Student: An arginine near the target's N-terminus reaches in among the antibody's loops. The target is a YlxR domain-containing protein from Streptomyces: MLSMRCVNCAGTVQDFRRLTDAEKTYVAGQKPKHTRLGAYYRCSREGCLRFQRLGNHKDGGSFPKPETKAPGKDSELEAKAKG

The starting binder is this antibody Fv: VH: EVQLVESGGGLVQPGGSLRLSCAASGFTLSKHLMNWVRQAPGKGLEWVGEIGSLEYGSTTHYAESVKGRFTISRDDSKNSLYLQMNSLKTEDTAVYYCARKKLEELSPTGFYAYFDPWGQGTTVTVSS VL: DIVMTQTPLSLSVTPGQPASISCKSSQSLVADNGSTALNWVLQKPGQSPQRLIYEASNRFSGVPDRFSGSGSGTDFTLKISRVEAEDVGVYYCMQDFKPITFGQGTKLEIK

The predicted pose of the binder on its target:
């Protein structure tokens, strides 16, 4: 966890965590080849989608907004069992 | 000229509800993180909550003292911010301000944030 | 929540004399990237709050240079080198970590 000002939270200082492998894959698709993906961190505030480079807040973006009202886990598992 | 104007304050009994409005002019409300801050009589300022910009998902956050009772929303067509207050307590008696959280660049790699503008406030009194 | 403690809560100053207001936070306000999340605001009588100082020590545009902020970590100070009649009001320190909290305020009066 590293604390820094989050662009998406209007500059309020937030805890940032390292990216997961899935998040690194998304960021890699947004950045030039050979980008050091370990330099990016994700704001850990609930509901925030911001990722940004340590030391350069202009180098960042937002992850896609999750879908609202996602299907229930049990419903999806039942669909797979039937299918 | 940027401006925020609160309205909807009044006298309400404990357990009641009230909806405050904040009309913005001179800027697009949905492009900014907006806040409610209150000030009880003879007391200091207390942050109440916020709603994030539309681009960043309009995510809301609340002070623990109001979580579950207050809801912040925005109507982009009216360029207006709202605070729905339910289950009001006498401790909620205050002047309520809306404020824009502005983000300014310090240097190519740094920035800071502050409230500008603030509205004039609207008074809520929760009393038997 | 980070508790912000101001001293004194009230201050009465002869015009032209200095004033000093202390603000202490229950935790460090220095982010890992070096940002200091401490601001000062002034609420003049009958008005809404207005900005004074950001990042502990930087004046906003239009703020007279008789105002200065200092400090780091958990201990911060606002100084007015020569108090003028227009400086009356309540001064708040505000931290911009999570969640935002204010000090109790310091009422500045002219005697």
């Amino acid at each position: 966890m590293l604390s820094m000002r989050c662009v998406n939270c209007a500059g309020t200082v937030q805890d940032f965590r390292r990216l997961t492998d899935a998040e690194k894959t998304y960021v890699a698709g947004q950045k030039p080849k050979h980008t050091r993906l370990g330099a990016y961190y994700r704001c850990s505030r609930e509901g925030c989608l911001r990722f940004q480079r340590l030391g350069n807040h202009k180098d960042g973006g937002s992850f896609p907004k999750p879908e609202t009202k996602a299907p229930g886990k049990d419903s999806e598992l039942e669909a797979k069992a039937k299918g | 000229e940027v401006q925020l104007v609160e309205s909807g304050g009044g006298l309400v009994q404990p357990g009641g509800s009230l909806r405050l409005s904040c009309a913005a002019s001179g800027f697009t409300l949905s492009k900014h993180l907006m806040n409610w801050v209150r000030q009880a009589p003879g007391k200091g300022l207390e942050w109440v909550g916020e709603i994030g910009s539309l681009e960043y998902g309009s995510t809301t956050h609340y002070a623990e003292s109001v979580k579950g009772r207050f809801t912040i929303s925005r109507d982009d067509s009216k360029n207006s911010l709202y605070l729905q207050m339910n289950s009001l307590k006498t401790e909620d008696t205050a002047v309520y301000y809306c404020a824009r959280k502005k983000l300014e660049e310090l240097s190519p790699t740094g920035f800071y944030a502050y409230f500008d503008p603030w509205g004039q406030g609207t008074t809520v009194t929760v009393s038997s | 929540d980070i508790v912000m403690t101001q001293t004194p809560l009230s201050l009465s100053v002869t015009p032209g004399q200095p004033a000093s207001i202390s603000c202490k936070s229950s935790q460090s306000l220095v982010a890992d990237n070096g940002s200091t999340a401490l601001n000062w605001v002034l609420q003049k009588p009958g008005q809404s709050p207005q900005r004074l100082i950001y990042e502990a020590s930087n004046r906003f545009s239009g703020v007279p240079d008789r105002f200065s902020g200092s400090g780091s970590g958990t201990d911060f100070t606002l100084k007015i080198s020569r108090v003028e009649a227009e400086d009356v009001g309540v001064y708040y320190c505000m931290q911009d970590f999570k969640p935002i909290t204010f000090g109790q305020g310091t009422k500045l009066e002219i005697k």

How should I read each round?

Tutor: Every structure and outcome here is a prediction, untested by experiment. Each swap is made on the template, the best design so far. H: and L: mark the heavy and light chains, target residues have no prefix, and numbering runs sequentially along each chain.

Student: L:Glu55 forms a salt bridge with that arginine, Arg5. Does the L:Glu55Tyr variant lose affinity?

Tutor: Yes, predicted affinity falls sharply, and no reliable binding pose emerges. A bulky, neutral ring probably cannot replace the carboxylate's pairing with the positive arginine.

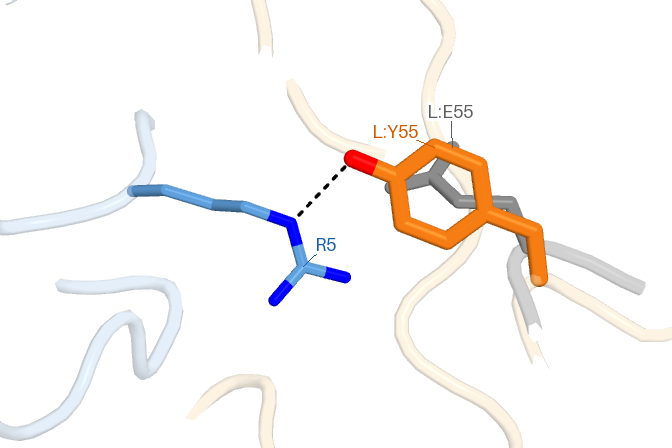
L:Glu55Tyr beside Arg5, with the old side chain gray, the new one orange and the target blue. The close-ups each come from a single predicted structure, whose polar contacts are dashed; the description keeps to bonds found in a majority of the models.

Student: H:Glu105, in CDR-H3, hydrogen-bonds to His57 and forms a salt bridge with Lys58. Does H:Glu105Lys improve on the template?

Tutor: No, modelled binding declines. The lysine finds no stable partner, and H:Thr59 loses Gly47, though a few contacts form elsewhere. Reversing the charge presumably turns attraction to Lys58 into repulsion.

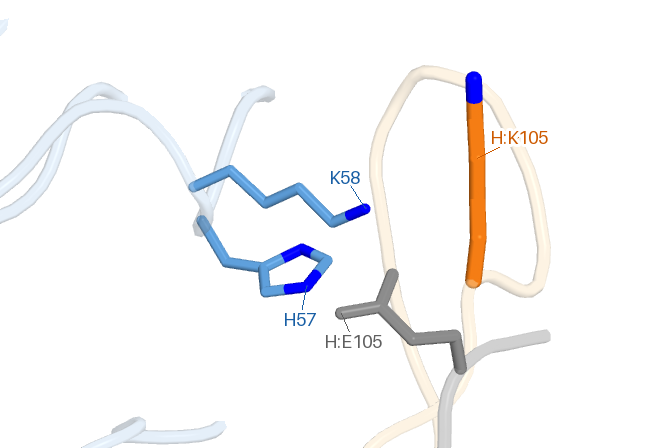
H:Glu105Lys beside His57 and Lys58.

Student: L:Asp96, in CDR-L3, has a salt bridge to Arg5, a hydrogen bond to Thr12 and a backbone pairing with Val13. What's the likely effect of L:Asp96Leu?

Tutor: Likely a large loss in binding, with the antibody's placement left uncertain. Leucine has roughly aspartate's shape but no charge or polar side-chain atoms, which suggests that shape alone is insufficient here.

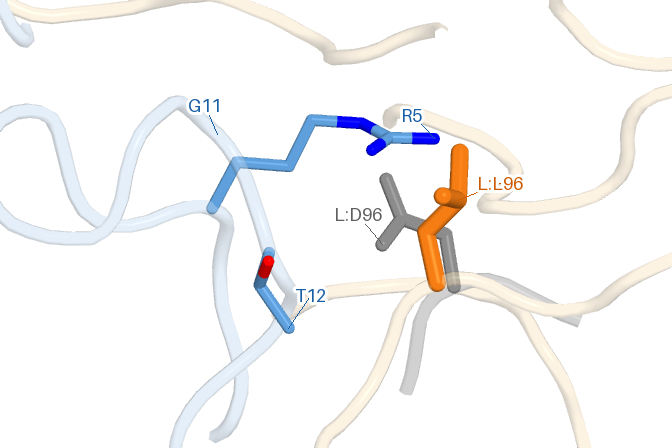
L:Asp96Leu laid onto the template's pose, with Arg5, Gly11 and Thr12.

Student: Back at the glutamate facing His57 and Lys58, is binding impaired by H:Glu105Thr?

Tutor: Yes, it is predicted to be impaired. Threonine hydrogen-bonds to Lys58, but the salt bridge and the bond to His57 disappear. Since a neutral residue also falls short, the negative charge, and perhaps glutamate's reach, seems to matter.

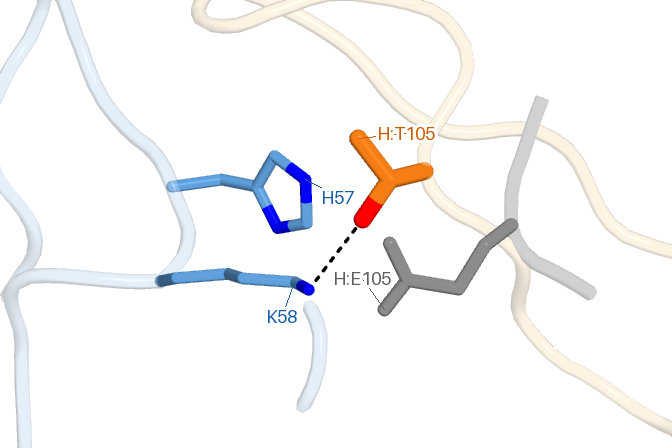
H:Glu105Thr beside His57 and Lys58.

Student: Does H:Glu105Arg, replacing that same partner of His57 and Lys58, cost us anything?

Tutor: Yes, a great deal of predicted binding. Arginine makes no lasting target contact, and the binder's contacts with Cys9 and Gly47 slip. Repulsion from Lys58 is again plausible, though the contacts don't settle why arginine fares worse than lysine.

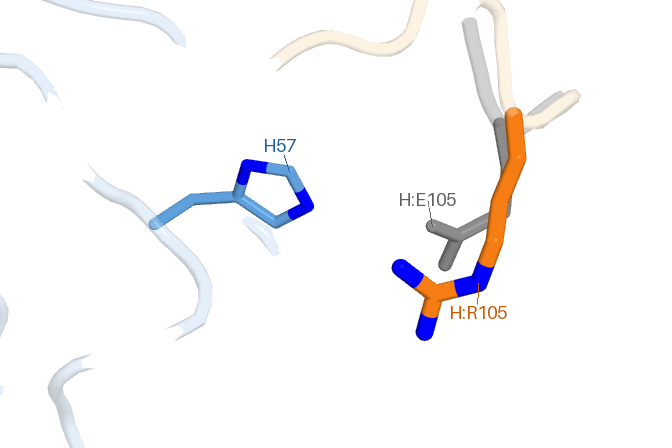
H:Glu105Arg near His57, with the template laid onto the new pose.

Student: H:Ala113, also in CDR-H3, rests against Gly11. Does the H:Ala113Ser variant lose affinity?

Tutor: No, it gains predicted affinity and becomes the template. Serine hydrogen-bonds to the backbone of Ala10, and the backbone of H:Phe111 gains a bond to Arg5. The hydroxyl probably satisfies an exposed polar group on the target's loop while adding little bulk.

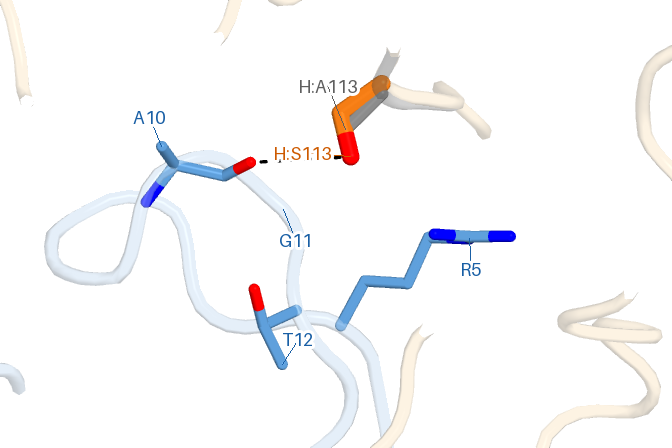
H:Ala113Ser with Arg5, Ala10, Gly11 and Thr12, the earlier binder laid onto the new pose.

Student: Besides that backbone bond, H:Phe111 lies against Arg5, Val7, Gly11 and His57. Compared with the template, does H:Phe111Leu bind better?

Tutor: Yes, computed binding improves, and the swap is kept. Leucine retains the backbone bond and the packing against Arg5 and His57, giving up Val7 and Gly11. Meanwhile H:Leu103 reaches Val7, and H:Glu105 regains its salt bridge to Lys58, which is missing in the preceding template. A smaller hydrophobic side chain may let the whole loop settle better.

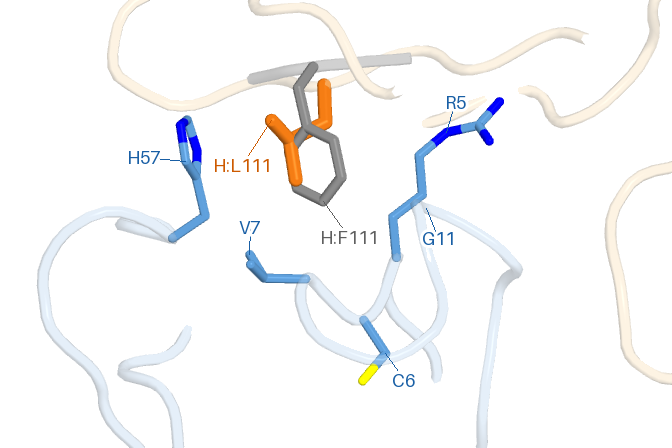
H:Phe111Leu among Arg5, Val7, Gly11 and His57.

Student: In this template, L:Asn33 of CDR-L1 touches Met4. What's the likely effect of L:Asn33Asp?

Tutor: Likely a gain in binding, so it joins the template. Aspartate still touches Met4, hydrogen-bonds to the backbone of Arg5 and restores the starting design's backbone pairing with Ser3. A carboxylate is a good hydrogen-bond acceptor, which probably suits the edge of this strand, especially with a positive arginine nearby.

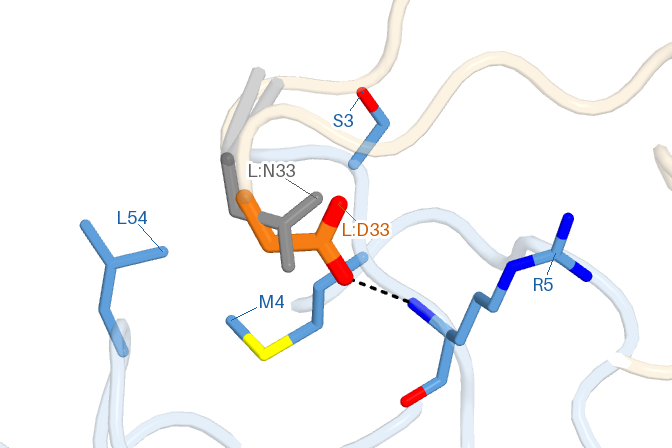
L:Asn33Asp beside Ser3, Met4, Arg5 and Leu54.

Student: H:Gly52, in CDR-H2, has no consistent contact with the target. Is binding impaired by H:Gly52Ala?

Tutor: No, predicted binding is preserved. Alanine makes no lasting contact either, so its methyl seems merely tolerated. Without a gain, the template keeps glycine.

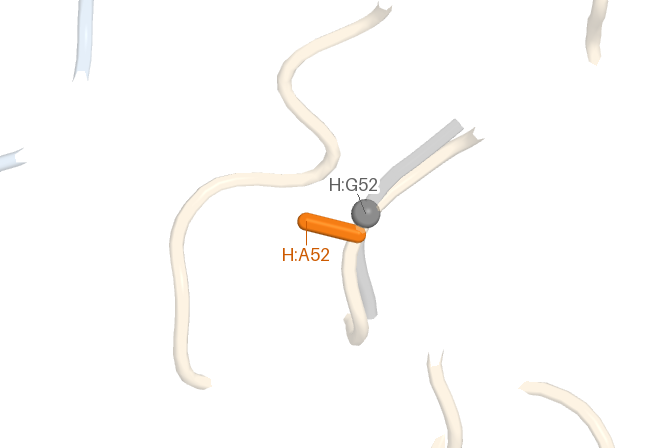
H:Gly52Ala, with no target residue close enough to draw.

Student: L:Ala31 sits against Ser3 and Val13. Does L:Ala31Leu cost us anything?

Tutor: Yes, modelled binding drops. Leucine keeps those neighbours and adds Met4, but H:Leu33 comes away from Cys9 and Ala10, and the CDR-H2 contacts rearrange. The extra bulk may shift the antibody, so that a local contact comes at the expense of fit elsewhere.

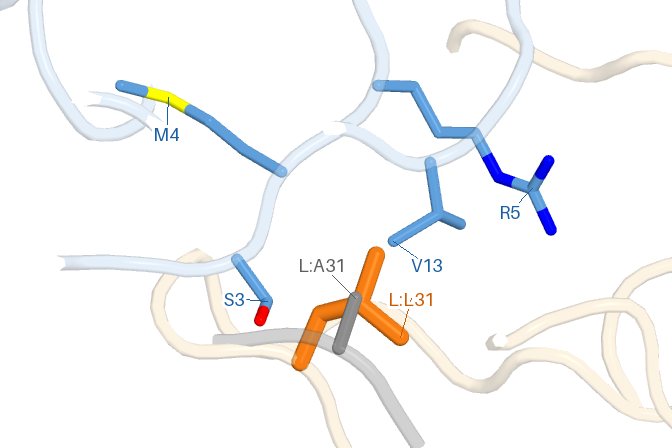
L:Ala31Leu beside Ser3, Met4, Arg5 and Val13.

Student: In the template, H:Leu33 of CDR-H1 covers Cys9 and Ala10. Does the H:Leu33Phe variant lose affinity?

Tutor: No, affinity is expected to hold, and the template stays. The ring keeps those contacts and reaches Asn8, while CDR-H3 loses some contact with His57 and Gly55. The changes may cancel out.

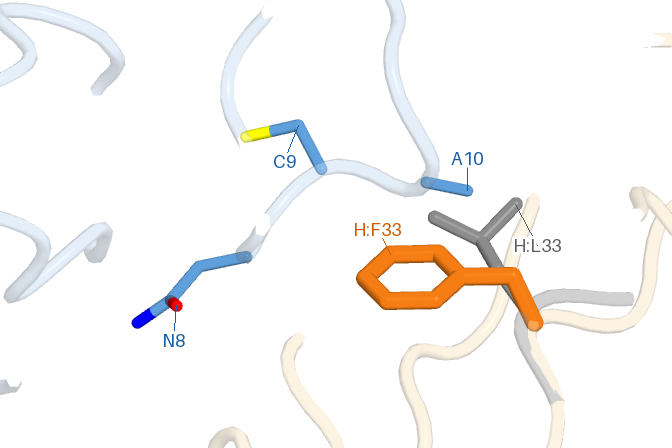
H:Leu33Phe beside Asn8, Cys9 and Ala10.

Student: H:Tyr56, in CDR-H2, leans on Asn8. Does H:Tyr56Val improve on the template?

Tutor: No, predicted binding is on a par, so tyrosine stays. Valine touches Asn8 and Cys48, while hydrogen bonds elsewhere are both made and broken. The aromatic ring appears dispensable.

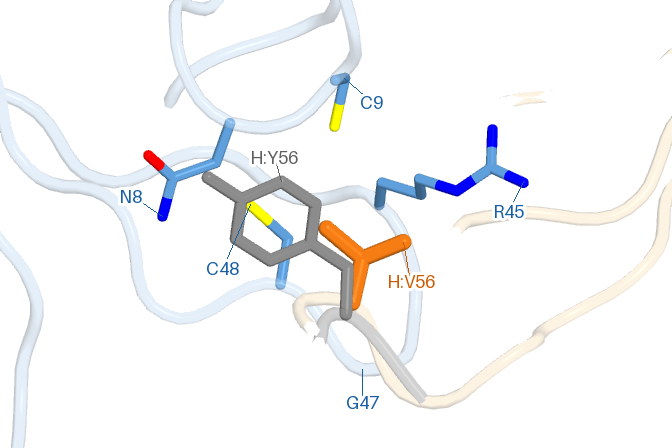
H:Tyr56Val near Asn8, Arg45 and Cys48, with the template laid onto the new pose.

Student: H:Gly110, in CDR-H3, only grazes His57. What's the likely effect of H:Gly110Gln?

Tutor: Likely no real change, and it isn't carried forward. Glutamine also just brushes His57, suggesting that the added side chain finds little to engage.

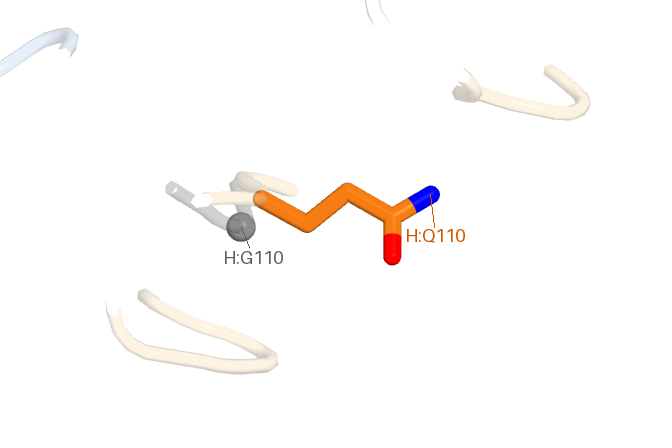
H:Gly110Gln, with no target residue near enough to draw.

Student: H:Gly57, in CDR-H2, has only glancing contact with Lys65. Is binding impaired by H:Gly57Glu?

Tutor: No, computed binding is preserved, leaving the template unchanged. Glutamate does form a salt bridge with Lys65. Perhaps the attraction only repays the cost of shedding water and ordering flexible side chains.

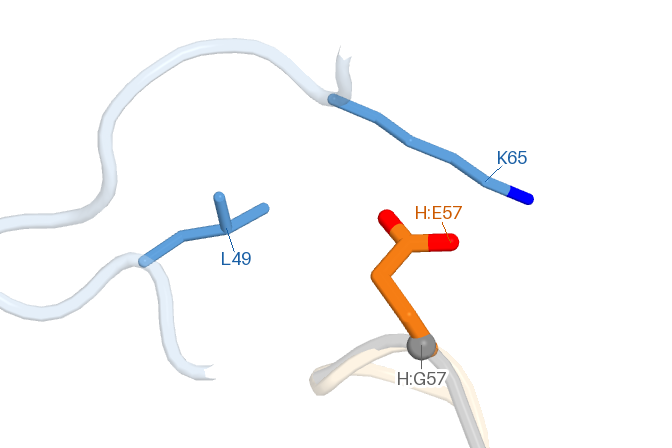
H:Gly57Glu beside Leu49 and Lys65.

Student: H:Thr59, in the same loop, presses against Gly47. Does H:Thr59Ser cost us anything?

Tutor: No cost is predicted, but no gain either, so threonine remains. Serine trades the packing for a hydrogen bond to the backbone of Gly47, while CDR-H3 loosens around His57 and Gly55. The exchange seems about even.

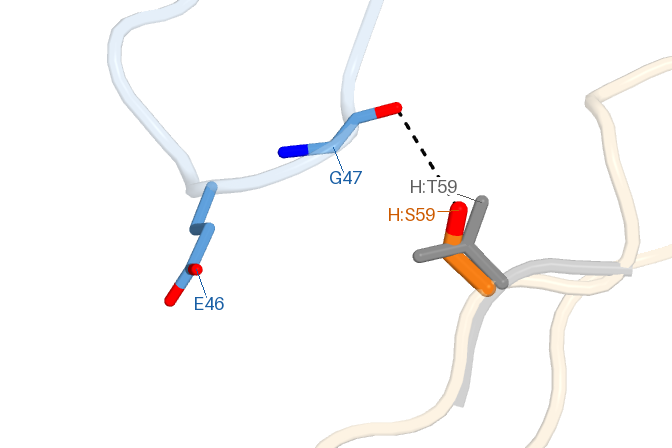
H:Thr59Ser beside Glu46 and Gly47.

Student: Which design comes out best overall?

Tutor: The one carrying H:Ala113Ser/H:Phe111Leu/L:Asn33Asp. It is predicted to bind far better than the start, with a confidently modelled interface: VH: EVQLVESGGGLVQPGGSLRLSCAASGFTLSKHLMNWVRQAPGKGLEWVGEIGSLEYGSTTHYAESVKGRFTISRDDSKNSLYLQMNSLKTEDTAVYYCARKKLEELSPTGLYSYFDPWGQGTTVTVSS VL: DIVMTQTPLSLSVTPGQPASISCKSSQSLVADDGSTALNWVLQKPGQSPQRLIYEASNRFSGVPDRFSGSGSGTDFTLKISRVEAEDVGVYYCMQDFKPITFGQGTKLEIK

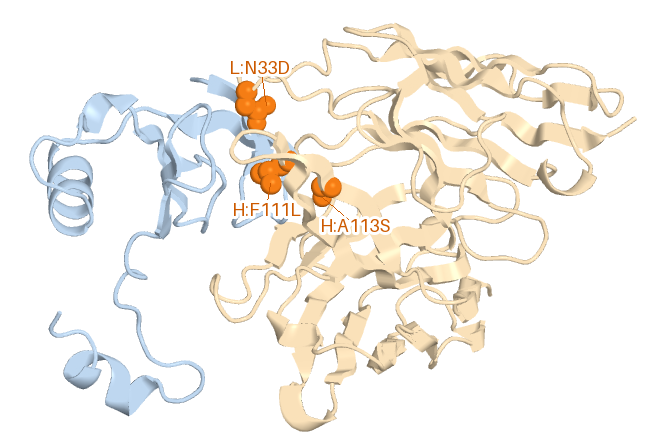
The final complex, with the target pale blue, the binder pale orange and the changed side chains as orange spheres.

Student: What does this target want from a binder?

Tutor: The predictions favor well-placed acidic side chains: L:Glu55 and L:Asp96 around Arg5, and H:Glu105 against His57 and Lys58. They also favor small polar residues that bond to the target's backbone, namely serine at H:113 for Ala10 and aspartate at L:33 for the strand from Ser3 to Arg5. For packing, modest size is preferred at H:111, where leucine beats phenylalanine, and at L:31, where alanine beats leucine.

They argue against removing either salt bridge to Arg5, making H:105 neutral or positive, or crowding L:31. The swaps tried at H:33, H:52, H:56, H:57, H:59 and H:110 leave predicted binding about level, even when they add a salt bridge, so a new contact is best judged together with the rest of the interface.